The starting design is a 93-residue minibinder against CarD, an RNA polymerase-binding transcription factor from Clostridiaceae. It sits with its fourth strand paired against a target strand and its first helix lying over the neighbouring surface. All structures and binding effects here are computed, not measured.

Target sequence, possibly a single domain: MLNIGDQIVYPNQGVGVIHVIEEKEFKGEMQQYYNIHLLNNSLKLMIPFNRLADSNIRLLSNDLDLDTVLHDTKDCILNYEEVTITNCKERIANNTIKVKTGTLKDSVEVYFNLSQVKKQHPLNTSENQMLNTTKKVLIEEISLVKNITRLEATDLLENTLPI

Starting binder: NIKSYKIPFAGYLDIGGRTLEVAIEVKKPKDEVVVKAAIEKYGISLESPFNSKDFSDEEELEEALATIRKLVGLARDLLENIVKREQAEAALQ

A model of the two together, with the target as the first chain:
């Protein structure tokens, strides 16, 4: 159960907040709804409490968890060097699944994977869009978690990539 | 199911026997134009404003279409998750 003012991540869309909790009549019964507003775009979601799990919306990570995920995923990238050999179709399918689950770990894995592939050769349009969107959402989360500017968060995220 | 909007649009998409409604609404009093996608059966709606009130400009039309595609995609993903969960629950009976 989330509370008003809780900060959340909507997978592949961005960071947001529980703006208000409303009680509304639905099919003859009173139901409680989250009214969720994203912070860096104007997307609004109205969803019953019992349907929130269908969205994959998660709470904003804490600072320790964020640092842990970035550190652990960096180590996994060293083991992913052969990922650039994986055919493009399989790579897109795997990353699409991760983007939709939207966990912090999965999002960071997509970012690192596509950034590593991009060092080897240009990404196609679909993968460039995926990389840019994933990077933007990660920057939004880092900026909010660490209370730093988006420029500082961008520098932080880019500096976690192996060279 | 036709509604009167500044930009008359209302559509339905069927996924696994569930209906996704998509509409463009003009919100008073500021005449804010929004794209709304709703899954009425489950009480879910998403909306996103669109800055232009005139679609005669090709660039503004492209922005509106991109917004519609984005919201439709998000609503479709939600509905697919719901359908999968309900099918899995039914299989356990």
């Amino acid at each position: 159960m989330l509370n008003i003012g809780d900060q959340i991540v909507y997978p592949n869309q961005g960071v947001g907040v529980i703006h208000v909790i409303e009680e509304k009549e639905f099919k003859g019964e009173m139901q409680q709804y989250y009214n969720i507003h994203l912070l860096n775009n104007s997307l609004k979601l109205m969803i019953p409490f019992n349907r929130l799990a269908d969205s994959n919306i998660r709470l904003l990570s804490n600072d320790l968890d964020l640092d842990t995920v970035l550190h652990d995923t960096k180590d996994c990238i060293l083991n992913y060097e052969e990922v650039t050999i994986t055919n493009c179709k399989e790579r897109i399918a795997n990353n699409t699944i991760k983007v939709k689950t939207g966990t912090l770990k999965d999002s960071v894995e997509v970012y690192f994977n596509l950034s590593q592939v991009k060092k080897q050769h240009p990404l196609n349009t679909s993968e460039n869009q995926m990389l840019n969107t994933t990077k933007k959402v990660l920057i939004e989360e880092i900026s909010l978690v660490k209370n730093i500017t988006r420029l500082e968060a961008t520098d932080l995220l880019e500096n976690t990539l192996p060279i | 199911n036709i509604k009167s909007y500044k930009i008359p649009f209302a559509g339905y998409l069927d996924i696994g026997g569930r209906t996704l409604e998509v509409a463009i609404e003009v919100k008073k009093p500021k005449d804010e134009v929004v794209v709304k996608a709703a899954i009425e059966k489950y009480g879910i709606s998403l909306e996103s404003p669109f800055n232009s009130k005139d679609f005669s400009d090709e660039e503004e039309l492209e922005e509106a279409l991109a917004t519609i595609r984005k919201l439709v995609g998000l609503a479709r993903d939600l509905l697919e998750n719901i359908v999968k969960r309900e099918q899995a629950e039914a299989a356990l009976q």

The binder's Ser45 and Glu47 form backbone hydrogen bonds with target Met46 and Lys44. Along the binder's helix, Leu74, Leu78 and Ile82 provide packing, while Asp77, Arg85 and Glu86 form salt bridges with target Lys100, Asp54 and Arg51, respectively. Each design below is made from, and compared with, the best one so far, which I call the parent sequence.

The L46G variant shows far poorer predicted binding. The binder's Leu46 normally rests against target Tyr10, Leu43 and Leu45, and with glycine the model finds no reliable placement for the binder. Glycine removes the hydrophobic side chain and makes a strand more flexible, and either could be responsible.

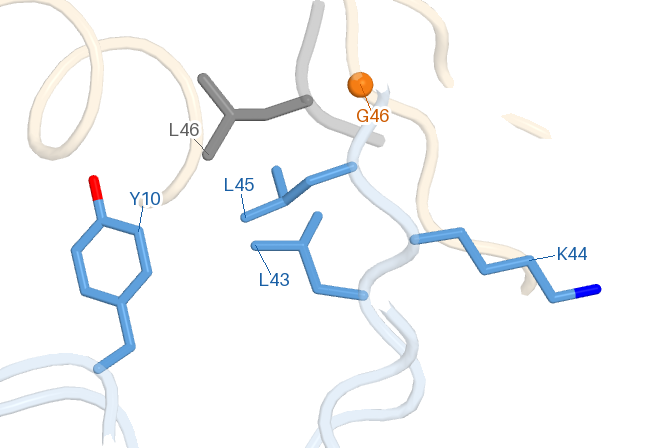
L46G beside target Tyr10, Leu43, Lys44 and Leu45, with the old side chain gray, the new one orange and target residues blue. Here and below, any dashes link polar atoms that lie close in one sampled model; only those that persist from model to model count as bonds in the text.

Grafting S45W onto the parent sequence leaves its modelled grip about the same. Tryptophan keeps the serine's backbone hydrogen bond to target Met46 and adds side-chain packing against it. Strand side chains alternate between faces, so this one points away from its neighbour's hydrophobic patch, and the extra contact apparently adds little. Ser45 stays.

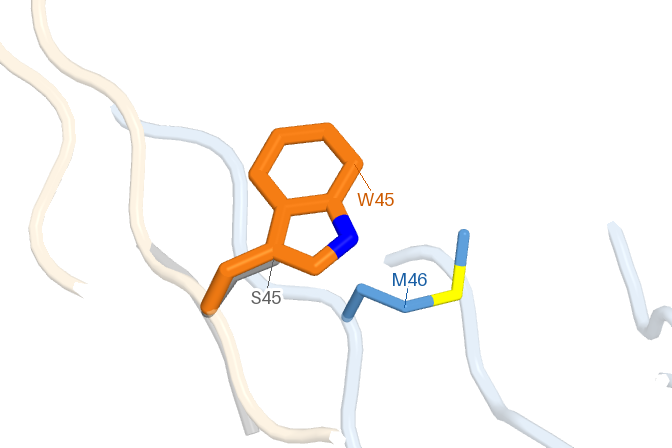
S45W next to target Met46.

For predicted binding, I82R is severely detrimental. The binder's Ile82 lies against target Arg51 and Asp54, whereas the arginine variant has no dependable docked structure. Charged neighbours can still offer packing surface through their carbon atoms, and a long, positive side chain probably fits badly beside Arg51.

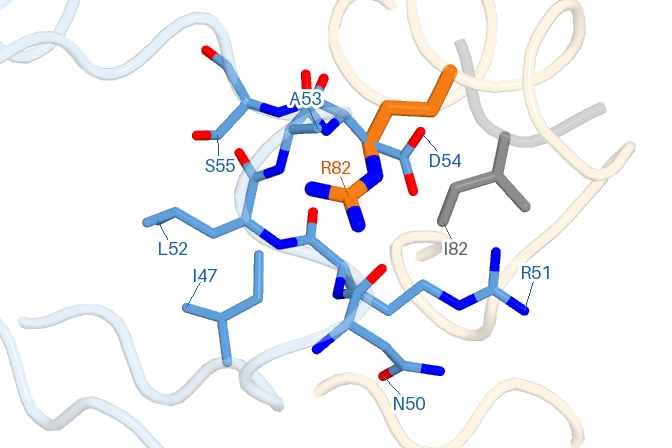
I82R laid onto the earlier design's pose, among target Ile47, Arg51, Asp54 and Ser55.

The N81R variant is also computed to bind much more poorly. The binder's Asn81 touches target Asp54 and hydrogen-bonds to its backbone. With arginine, the binding arrangement becomes uncertain. A nearby aspartate may seem to invite a positive charge, but reaching the backbone probably calls for a short polar side chain.

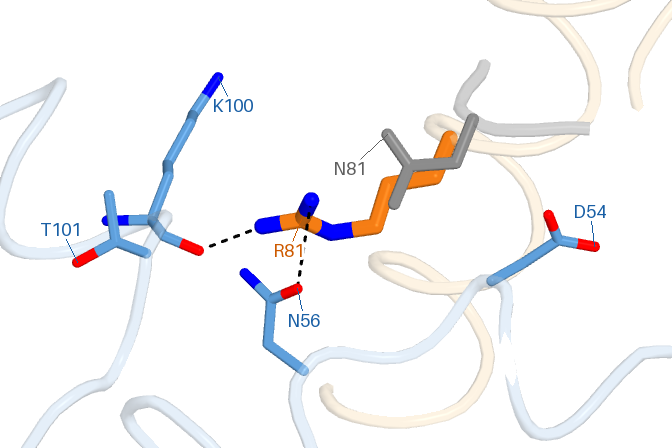
N81R with target Asp54, Asn56, Lys100 and Thr101.

Adding L78F leaves the predicted grip essentially unchanged. Like leucine, phenylalanine contacts target Asp54 and Ser55, and it also reaches Leu45 and Ile47. Meanwhile, the binder's Ile82 and Glu86 lose their contacts with target Arg51. The gains and losses may cancel, and the parent keeps Leu78.

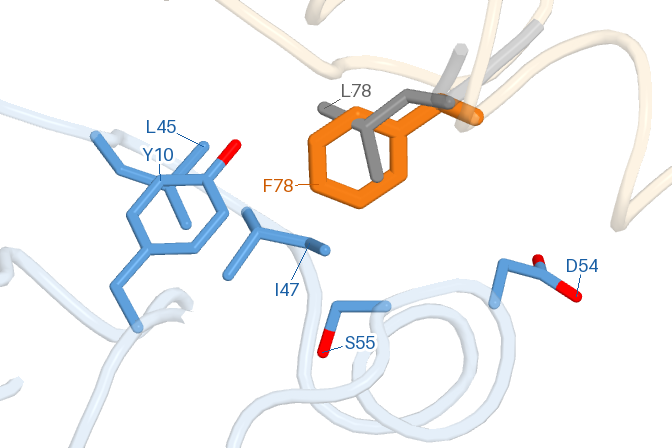
L78F among target Tyr10, Leu45, Ile47, Asp54 and Ser55.

L71F is strongly detrimental in the predictions. The binder's Leu71 only grazes target Leu43. Phenylalanine packs against it properly, and binder Leu74 gains contact with target Tyr10. These added contacts don't explain the drop, though the ring might disturb the binder's own packing.

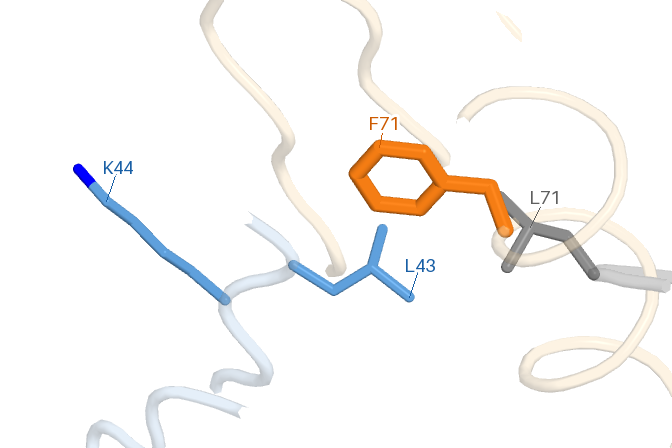
L71F near target Leu43 and Lys44.

The variant with L46W and S48M shows better predicted binding. Tryptophan retains the leucine's packing on target Leu43 and Leu45 and now hydrogen-bonds to Tyr10, as its ring NH allows. Where the binder's Ser48 hardly reaches target Ser42, methionine settles against Asn41. Either replacement could account for the gain, and both go into the new parent sequence.

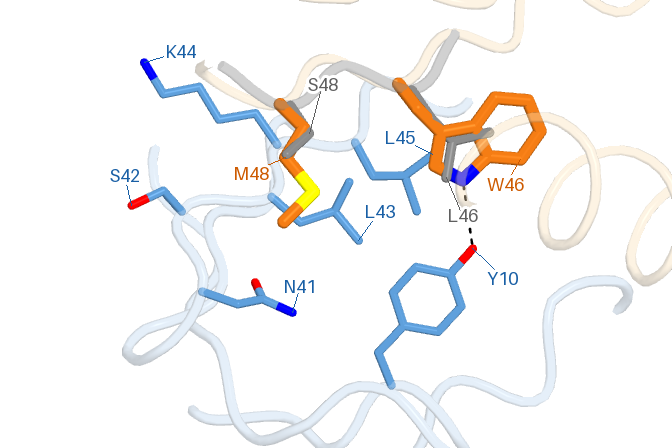
L46W and S48M along target Tyr10 and the stretch from Asn41 to Leu45.

Grafting Y42Q and R85Y onto this parent greatly loosens its modelled grip. Binder position 42 trades aromatic packing on target Arg51 for a hydrogen bond, while position 85 trades its salt bridge with target Asp54 for simple packing. Both original pairings are chemically favorable, and this design can't tell us which loss matters more.

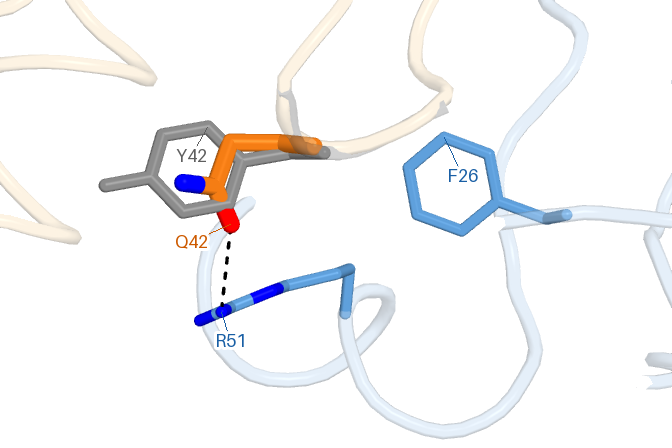
Y42Q with target Phe26 and Arg51.

For binding to the target, A64V is predicted to be beneficial. Neither alanine nor valine at this position in the binder's helix keeps steady contact with CarD. Elsewhere, binder Pro49 gains a backbone hydrogen bond to target Ser42. The effect looks indirect, perhaps through internal packing that positions the strand. Val64 joins the parent sequence.

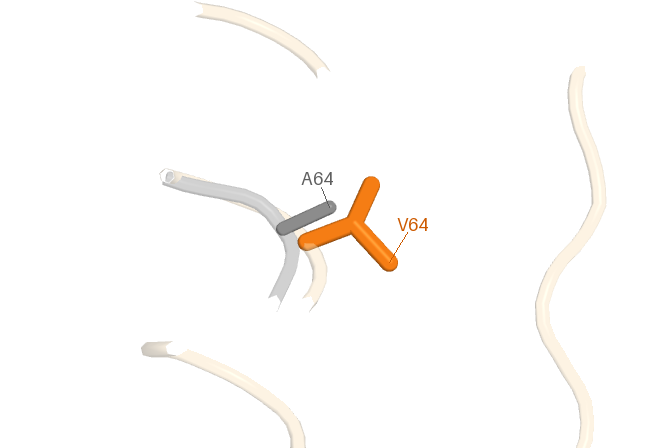
A64V, with no target residue close enough to draw.

The variant with W46F and K70H shows poorer computed binding. Phenylalanine packs on target Tyr10, Leu43 and Leu45 but lacks tryptophan's hydrogen bond, while histidine preserves the lysine's hydrogen bond to target Gln13. Binder Glu86 regains its salt bridge with target Arg51. However, binder Met48 and Pro49 lose their respective links to target Asn41 and the Ser42 hydrogen bond, and a salt bridge between binder Glu80 and target Lys100 disappears. The result fits a useful role for the tryptophan NH, but K70H could be responsible too.

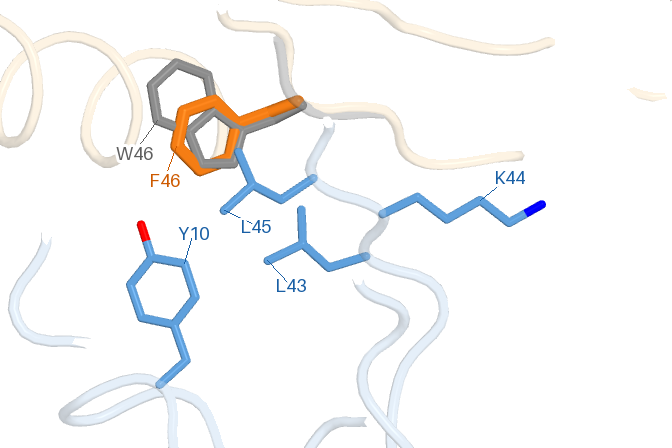
W46F beside target Tyr10, Leu43, Lys44 and Leu45.

Putting I44A into the parent leaves its expected grip much as it was. The binder's Ile44 packs against target Ile47 and Arg51, while alanine only brushes Met46, Ile47 and Pro48. Binder Leu78 picks up contact with target Ile47, which may compensate. Ile44 is retained.

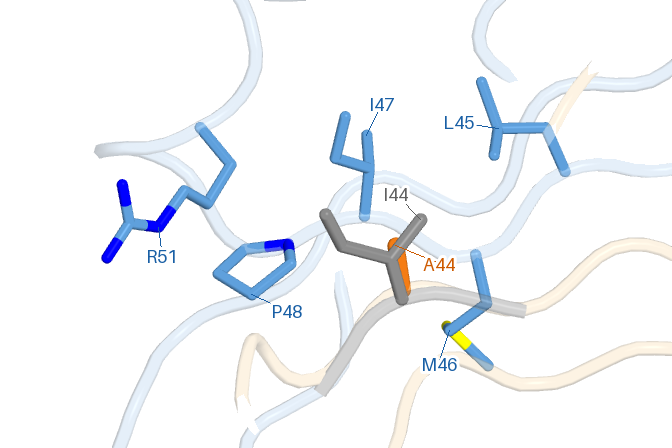
I44A near target Leu45, Met46, Ile47, Pro48 and Arg51.

Together, P49S and D77P are roughly neutral for predicted binding. Serine keeps the backbone hydrogen bond to target Ser42 but gives up the proline's packing there. Proline at binder position 77 removes the salt bridge to target Lys100, and binder Met48 loses contact with target Asn41. That salt bridge seems dispensable in this combination, although proline is a risk in a helix. Neither replacement is kept.

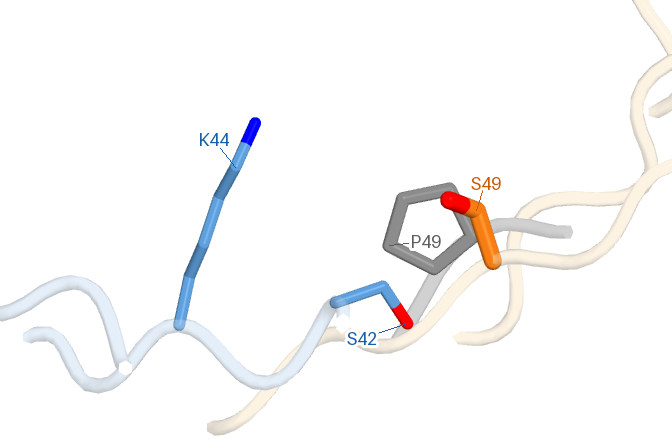
P49S with target Ser42 and Lys44.

The G43L variant shows far poorer predicted binding. The binder's Gly43 lightly touches target Phe26, Tyr33, Met46 and Pro48, and with leucine no convincing complex emerges. There may be no room for the side chain, or the backbone may need a shape that glycine adopts more easily.

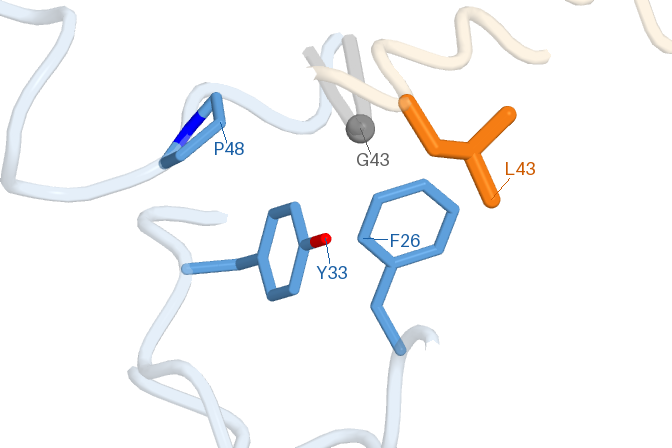
G43L against target Phe26, Tyr33 and Pro48.

Introducing I44T leaves the modelled grip about level. Threonine keeps the isoleucine's contact with target Ile47 but not Arg51, and binder Glu47 gains packing against target Lys44. As with alanine, a smaller side chain seems sufficient here. The parent sequence is unchanged.

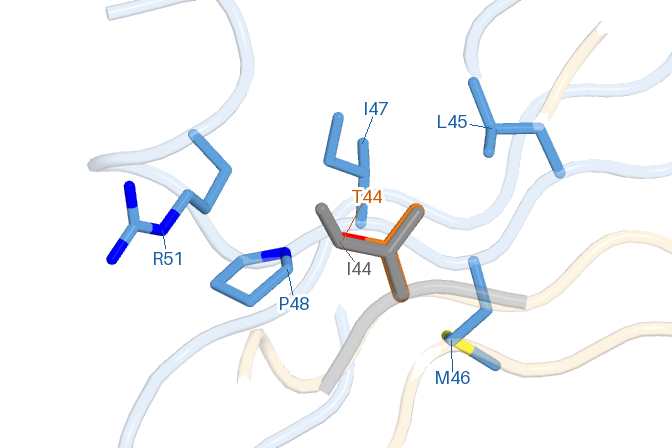
I44T near target Leu45, Met46, Ile47, Pro48 and Arg51.

The combination of K41Y and E47V is detrimental to predicted binding. Both binder positions keep their hydrogen bonds, 41 to the backbone contact at target Lys27 and 47 to the backbone of target Lys44, and tyrosine adds packing on Lys27. Binder Arg85 gains packing on target Asp54, and binder Glu86 pairs with target Arg51. Against that, binder Ile44, Leu74 and Glu80 lose contact with target Ile47, Leu43 and Lys100, respectively. The helix may shift, and removing a negative charge near target Lys44 could also hurt, but the two replacements can't be judged separately.

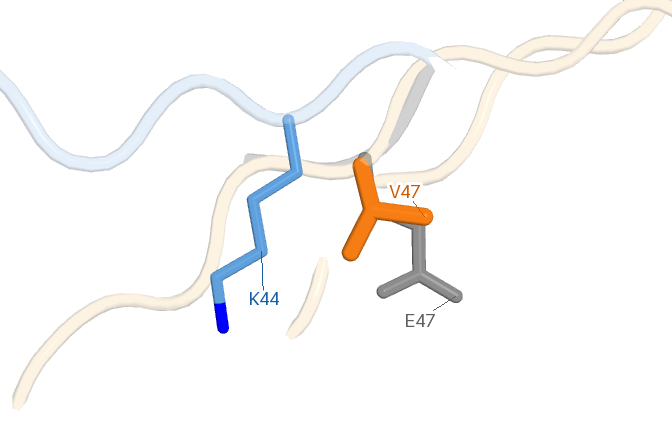
E47V next to target Lys44.

The best design overall carries L46W, S48M and A64V, and it is predicted to bind far better than the start, with a confidently modelled interface.

Final binder: NIKSYKIPFAGYLDIGGRTLEVAIEVKKPKDEVVVKAAIEKYGISWEMPFNSKDFSDEEELEEVLATIRKLVGLARDLLENIVKREQAEAALQ

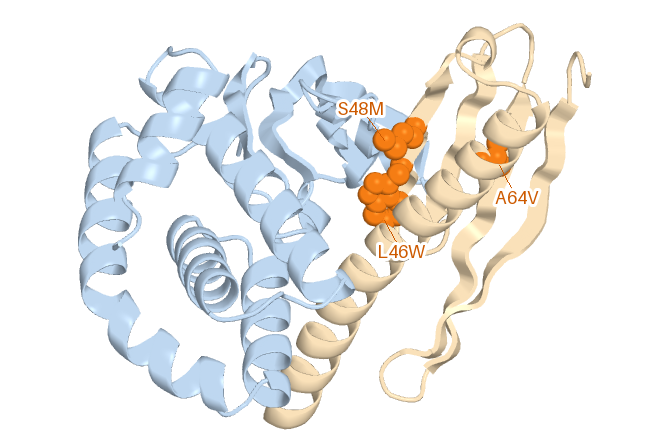
The final complex, with the target pale blue, the binder pale orange and the side chains that differ from the start as orange spheres.

For this target, the predictions favor a strand paired with its Lys44 and Met46 through the backbone of binder positions 47 and 45. Binder position 46 wants a substantial hydrophobic side chain over target Tyr10, Leu43 and Leu45. The best combination has tryptophan there, hydrogen-bonded to Tyr10, with methionine at 48 covering target Asn41, Ser42 and Leu43.

On the binder's helix, the predictions favor compact hydrophobic Ile82 against target Arg51 and Asp54, short polar Asn81 at the Asp54 backbone, and Val64 away from the interface. Binder Tyr42 and Arg85 are worth keeping for their pairings with target Arg51 and Asp54, although the evidence covers only their joint replacement. Binder positions 44, 45 and 78 tolerate the replacements tried without a predicted gain. Avoid glycine at 46, arginine at 81 or 82, and extra bulk at 43 or 71, and don't assume that added contacts mean better predicted binding.